Nanobody substitutions at a B3-like DNA-binding domain

This site asks a binder to cover hydrophobic side chains while satisfying the charges, amides and exposed backbone among them. The target is a Vagococcus acidifermentans protein containing the C-terminal B3-like DNA-binding domain of type II restriction endonuclease NgoFVII. All structures and outcomes here are computed predictions, untested by experiment.

Target sequence: MCSFGVDIVNNPFDLLKKVNLEKGHGFKIQDADSYEHVVLPLYSSRTKKVEIRSGLNQWNASGRSRNMDEVYIPIPSWIHQKFKGFFKYSLLEEKSAKNSPPFEVELPNKNLMTCKVAQDNGKGLMSNPNKELGKWILRDVLNLKSGTIVTKDLLDEIGIDSVILTKINNDKYKLDFAKSGTYEKFYKDYR

Starting nanobody, numbered sequentially: QVQLQESGGGLVQPGGSLRLSCAASGSISSDDLVGWYRQAPGKQREPVAISFRGGYIWYAEPVKGRFTISRDNAQNKVYLQMNSLKPEDTAVYYCWLYRPDSQPASWGQGTQVTVSS

Predicted structure:
């Protein structure tokens, strides 16, 4: 086991500074150093809260019957503008084509989940079927009872308020949780 | 509310190892979130390792590959094995237990870890 395991992936922002690589996909130098990434908040970047009827609480939105496990991870619009091509999604496409094609996401437990960019203006990372992400986050990981509102205070109590999404190729990504404040630093540094 | 008591801290040279233990006054179930946080002088307390429900374990980047959290639910204990210690690991380490349907998380009183050459 090499001590420079601490240089791997869990903070790709620091790795990008160290290796000074161009934006894009990896080479053979190191597995994790070369991959493009974004950081997504588990809360609304606009309000700094987990909204009671969207995001991780999407199951609580009005308008139609929803599975109690329906969630999305917010994708702030500046990420689509700044990191064009990170997702197979463009804000300039016709509004009738709201969703991205599906792609594969490797979860921290190594399981694979089919996801897509969805919701108005591509504001959400959602699973396909749309209940699978919430089943994993809300039930399997956090052990929240169905109907429990997720709050920013809950995320802060746990100390995890962000995810890092690393692009492996056009059809595959990896997702990791990130400590509280990671999205805000990413925003400050890349906006 | 469950009481938590840490032990196993101390002074160690860079490259050394320590094993922290946390004893809980009540039962720890597989549904409970357990973890370790640390606070260095002048810094905010931060998560180090969290054992989530369902076997998922999260580690902060600076400790990944060097630290290992484990738990023994039969003895109501949580452990943190800390290998290849660095001066940057110097902090007070806190045991943490969280039950999503309960009041605020439970914290231990902390144990000092000092890594100094």

Each mutant is built on and compared with the template, the best design so far.

R53G removes a CDR2 side chain from a residue that contacts target Asp140 and hydrogen-bonds to Asn143 and the backbones of Arg139 and Val141. Predicted engagement wanes sharply, and no reliable pose emerges. In this sequence, the arginine probably helps anchor CDR2.

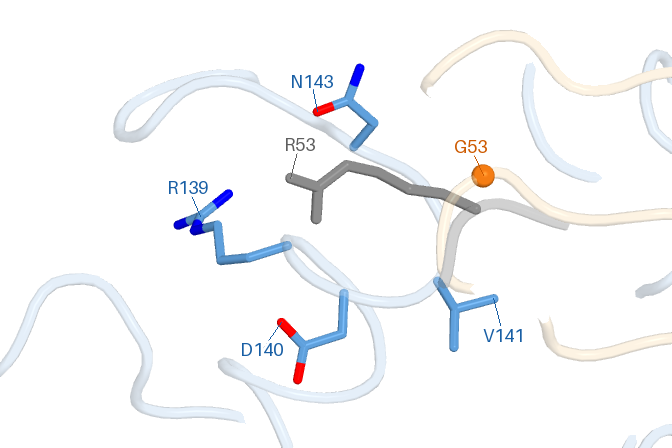
R53G overlaid on the template pose near Arg139, Asp140, Val141 and Asn143, with the old side chain gray, the new residue orange and target residues blue. Here and below, any dashes link polar atoms that lie close in one sampled model; the text goes by what most predictions agree on, which may be fewer bonds.

A105S changes a CDR3 alanine that rests against target Glu157 and hydrogen-bonds to it through the backbone. Modelled affinity climbs steeply, making this the template. Serine keeps that bond and adds one from its hydroxyl, a good partner for a carboxylate and the likely source of the gain.

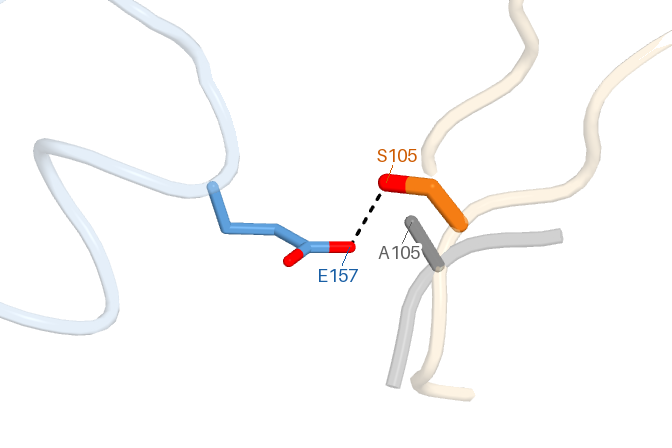
A105S beside target Glu157.

F52I and Y98F alter a CDR2 ring covering target Val141, Leu142 and Ile158, and a CDR3 ring against target Glu157 and Ile158. The mutant ranks far lower for predicted binding and cannot be placed reliably. Lost aromatic packing at 52 is plausible, but neither substitution is isolated.

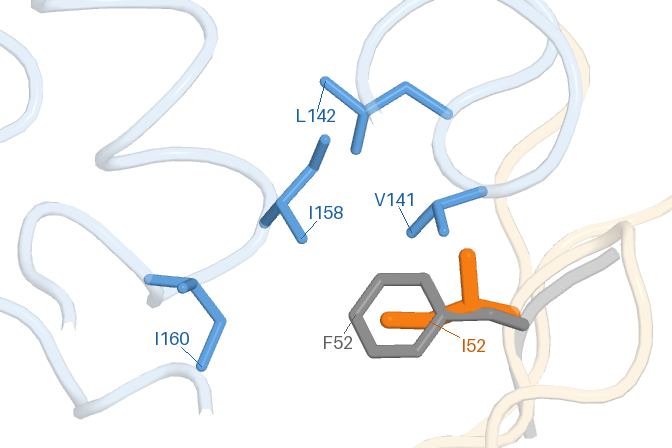
F52I overlaid on the template pose near target Val141, Leu142, Ile158 and Ile160.

Y98V and P104R replace that same tyrosine and a CDR3 proline that grazes target Glu157. Expected affinity goes down. The pose shifts, Val98 only brushes target Asn143, and Arg104 forms no salt bridge with Glu157. Valine may be too short to replace the ring.

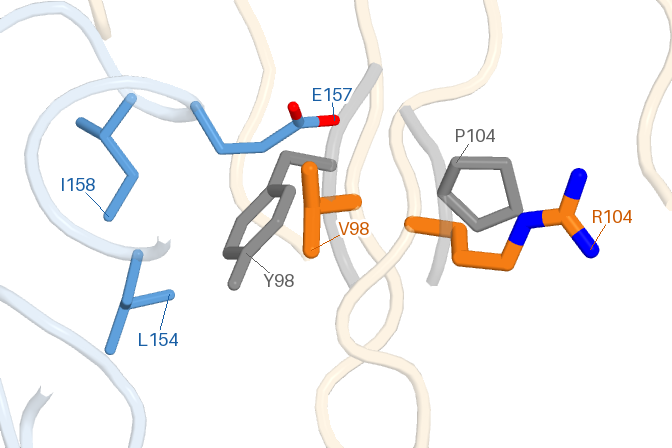
Y98V and P104R near target Leu154, Glu157 and Ile158.

F52A and S105A remove the ring on target Val141, Leu142 and Ile158 and the hydroxyl bonded to Glu157. The computed effect on binding is a reduction. The nanobody docks differently, with Ala52 near target Pro102 and Thr114 and Ala105 near Asp171, suggesting that the deleted groups help set its orientation.

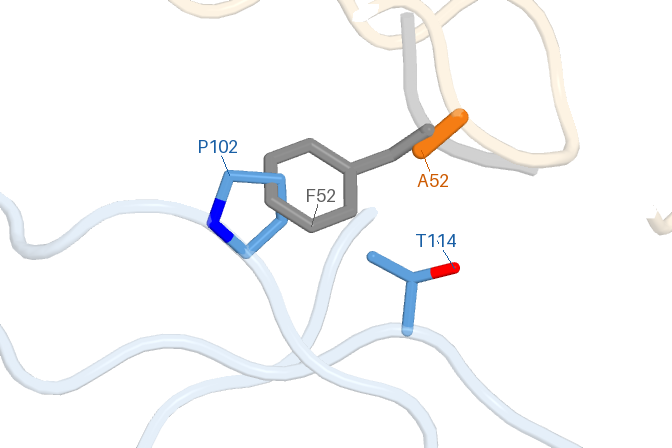
F52A near target Pro102 and Thr114, with the template overlaid on the mutant's pose.

D31I and R53G change a CDR1 aspartate that skims target Asn143 and the arginine contacting Arg139, Asp140 and Asn143. Predicted engagement intensifies, and both enter the template. In a shifted pose, Ile31 lies against Asn143 and bonds to it through its backbone, while Gly53 pairs with the backbone of target Val141. Since R53G alone is harmful in the starting sequence, Ile31 may be taking over the arginine's role, though Ser105 is now present too.

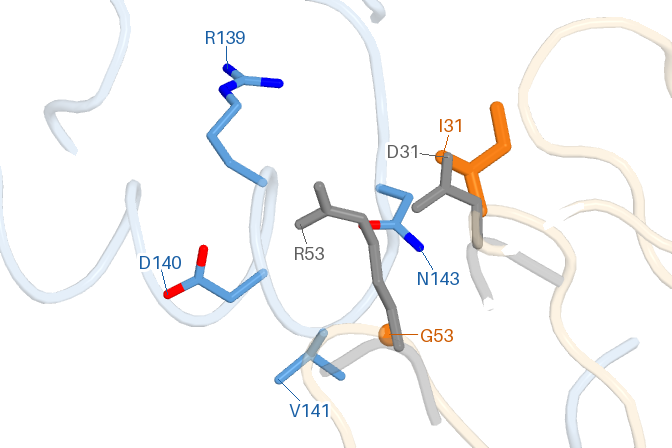
D31I and R53G near target Arg139, Asp140, Val141 and Asn143.

S29T, Y98F and P104K involve a CDR1 serine without lasting contact, the tyrosine now on target Leu154, and the proline near Glu157. Modelled affinity climbs, and all three are carried forward. Phe98 stays on Leu154, while Thr29 and Lys104 find no stable partner. The contacts do not explain the gain.

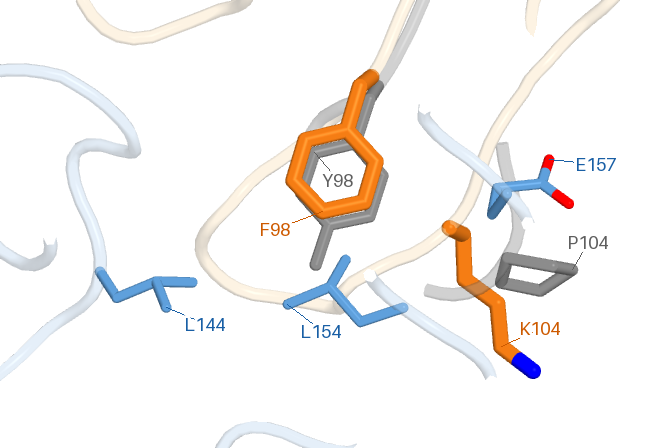
Y98F and P104K near target Leu144, Leu154 and Glu157.

F52W, G54L and Y56Q rework CDR2, where Phe52 covers its hydrophobic patch, Gly54 bonds to the backbone of target Asp140, and Tyr56 meets target Pro108, Val141 and Phe177. The mutant ranks far below the template for predicted binding, with no dependable pose. Crowding by tryptophan and loss of the tyrosine ring could both contribute.

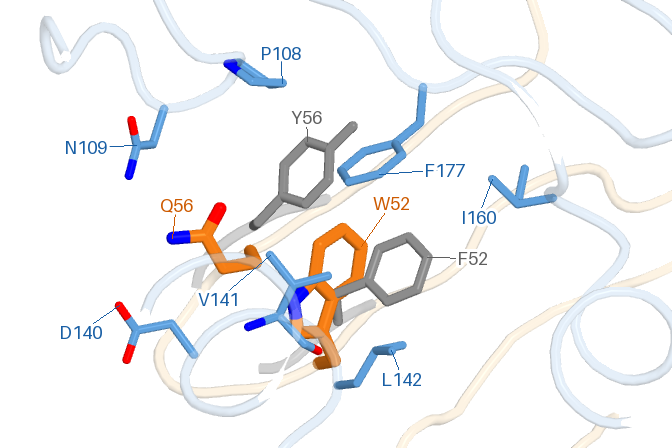
F52W and Y56Q overlaid on the template pose near target Pro108, Val141, Leu142 and Phe177.

F52L, P100N and Q103Y replace the same phenylalanine, a CDR3 proline on target Asn143, and a CDR3 glutamine loosely adjoining target Leu144 and Thr148. Expected affinity goes down steeply. The pose shifts, Asn100 bonds to the target backbone at Leu142 and Asn143, and Tyr103 engages Leu144 and Thr148, but Leu52 reaches only Val141. The new contacts apparently cannot repay the lost packing.

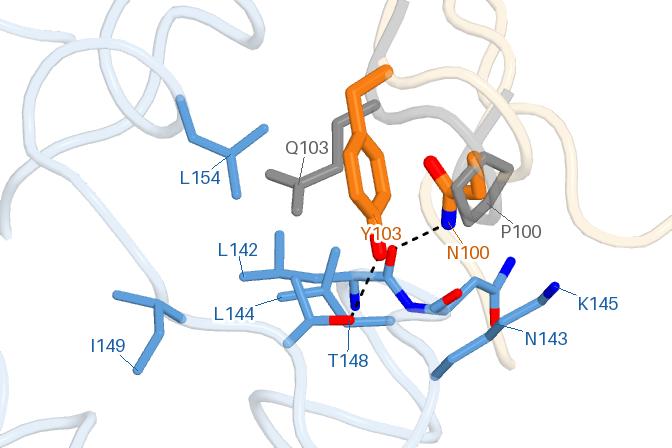
P100N and Q103Y near target Leu142, Asn143, Leu144 and Thr148.

D101E lengthens a CDR3 acid that scarcely reaches target Lys145. The computed effect on binding is neutral, so the template stands. Glu101 makes no lasting contact, consistent with a peripheral position.

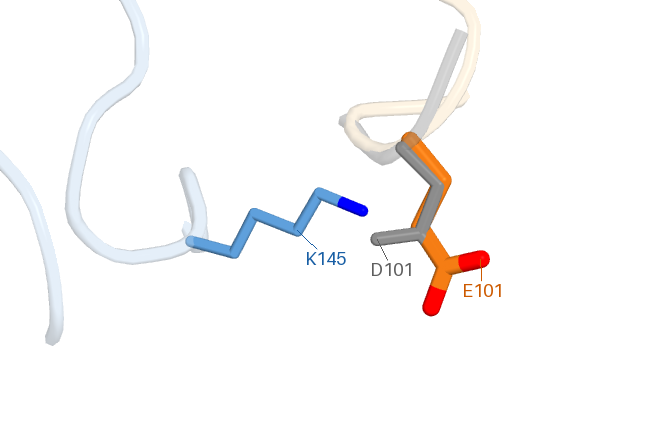
D101E near target Lys145.

G54R adds a side chain where the binder's backbone pairs with that of target Asp140. Predicted engagement is essentially unchanged, and glycine stays. Arg54 forms a salt bridge with Asp140 but loses the backbone bond, perhaps an even trade.

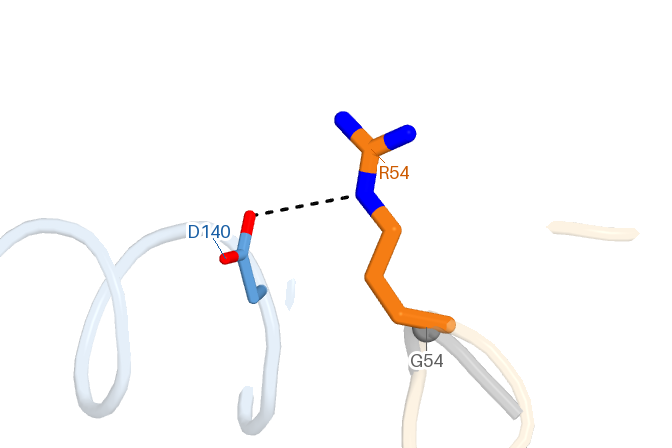
G54R beside target Asp140.

G53R restores arginine where glycine bonds to the backbone of target Val141. Modelled affinity falls sharply. Arg53 again bonds to target Arg139 and Asn143, but the Val141 bond disappears, as do binder Ile31's bond to Asn143 and binder Leu33's contact with Leu142. Arg53 and Ile31 probably compete for the same stretch of target.

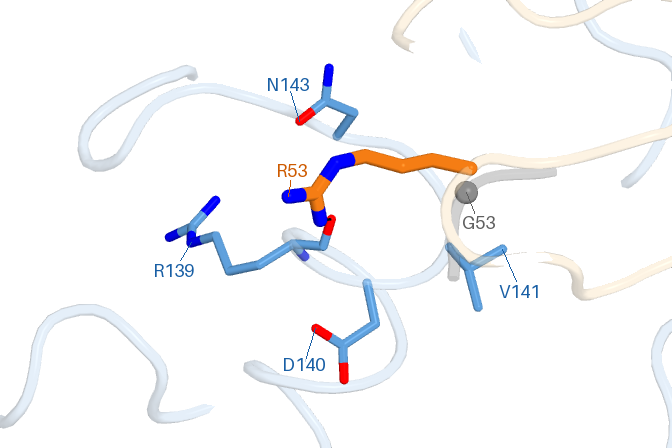
G53R near target Arg139, Asp140, Val141 and Asn143.

S30Q, L33H and Q103F change a CDR1 serine grazing target Asn143, a CDR1 leucine on Leu142, and the loosely held CDR3 glutamine. The mutant ranks lower for predicted binding. Gln30 remains marginal, His33 bonds to the backbone of target Leu142, and Phe103 meets Thr148. The pose shifts, however, costing binder Phe52 its Leu142 contact and Gly53 its backbone bond, which may outweigh those additions.

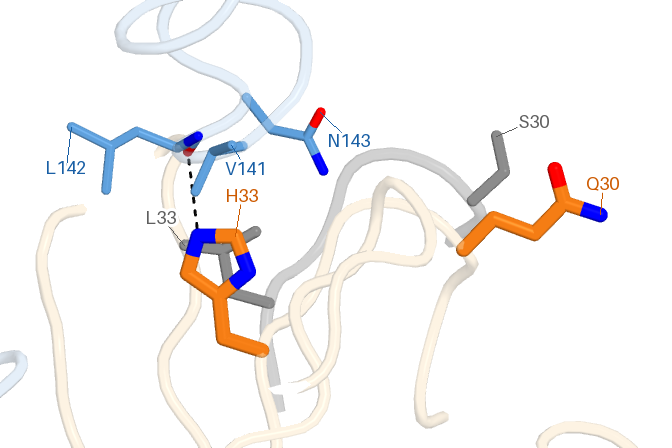
S30Q and L33H near target Val141, Leu142 and Asn143.

L33F, G53S and W58V alter the leucine on target Leu142, the glycine paired with Val141, and a CDR2 tryptophan that spans target Ile160, Phe177 and Lys179 and bonds to Phe177's backbone. Expected affinity goes far down, leaving no trustworthy pose. Valine lacks the indole's breadth and hydrogen-bond donor, although added bulk at 33 or 53 could also be responsible.

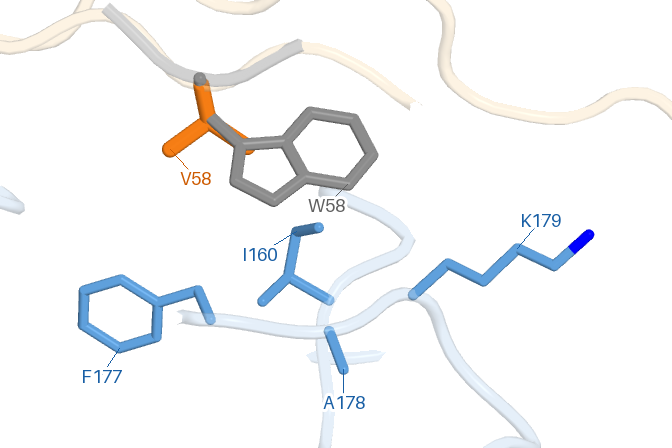
W58V overlaid on the template pose near target Ile160, Phe177, Ala178 and Lys179.

G53R and S105A revert the glycine paired with target Val141 and the serine bonded to Glu157. The computed effect on binding is a large reduction. Arg53 contacts target Arg139 and Asn143, binder Ile31 again loses its bond, and Ala105 merely rests on Glu157. G53R alone already costs heavily, so alanine's share is unclear.

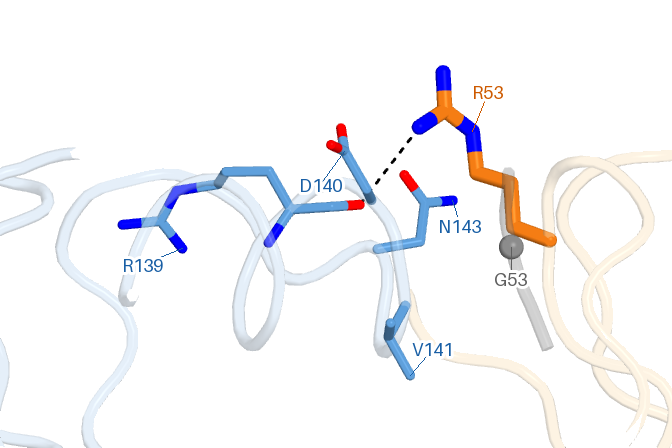
G53R beside target Arg139, Asp140, Val141 and Asn143.

The best design carries S29T, D31I, R53G, Y98F, P104K and A105S. It is predicted to bind far better than the start, with a confidently modelled interface.

Final sequence: QVQLQESGGGLVQPGGSLRLSCAASGSITSIDLVGWYRQAPGKQREPVAISFGGGYIWYAEPVKGRFTISRDNAQNKVYLQMNSLKPEDTAVYYCWLFRPDSQKSSWGQGTQVTVSS

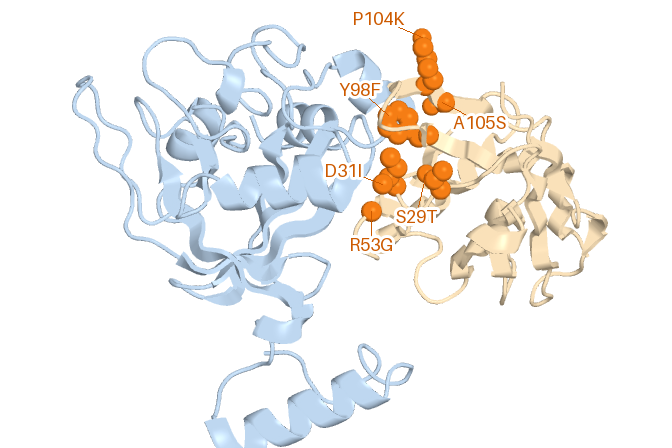
The final complex, with the target pale blue, the binder pale orange and side chains differing from the start as orange spheres.

The predictions favor an aromatic CDR2, with Phe52 over target Val141, Leu142 and Ile158, and Tyr56 and Trp58 around target Phe177. Every mutant replacing one of these fares worse, although always alongside other substitutions. Binder Tyr37 and Trp96 on target Ile158, Ile50 on Ile160, and Glu46 paired with Lys179 also line the interface but are never varied.

At the polar edge, the clearest preference is a small hydrogen-bond donor at binder position 105, facing target Glu157. The models also favor Ile31 together with Gly53 along target Val141 to Asn143 and, more tentatively, leucine at 33 and an aromatic ring at 98. They argue against combining Arg53 with Ile31, and against giving up central hydrophobic packing for extra hydrogen bonds. An added salt bridge to target Asp140 brings no predicted benefit.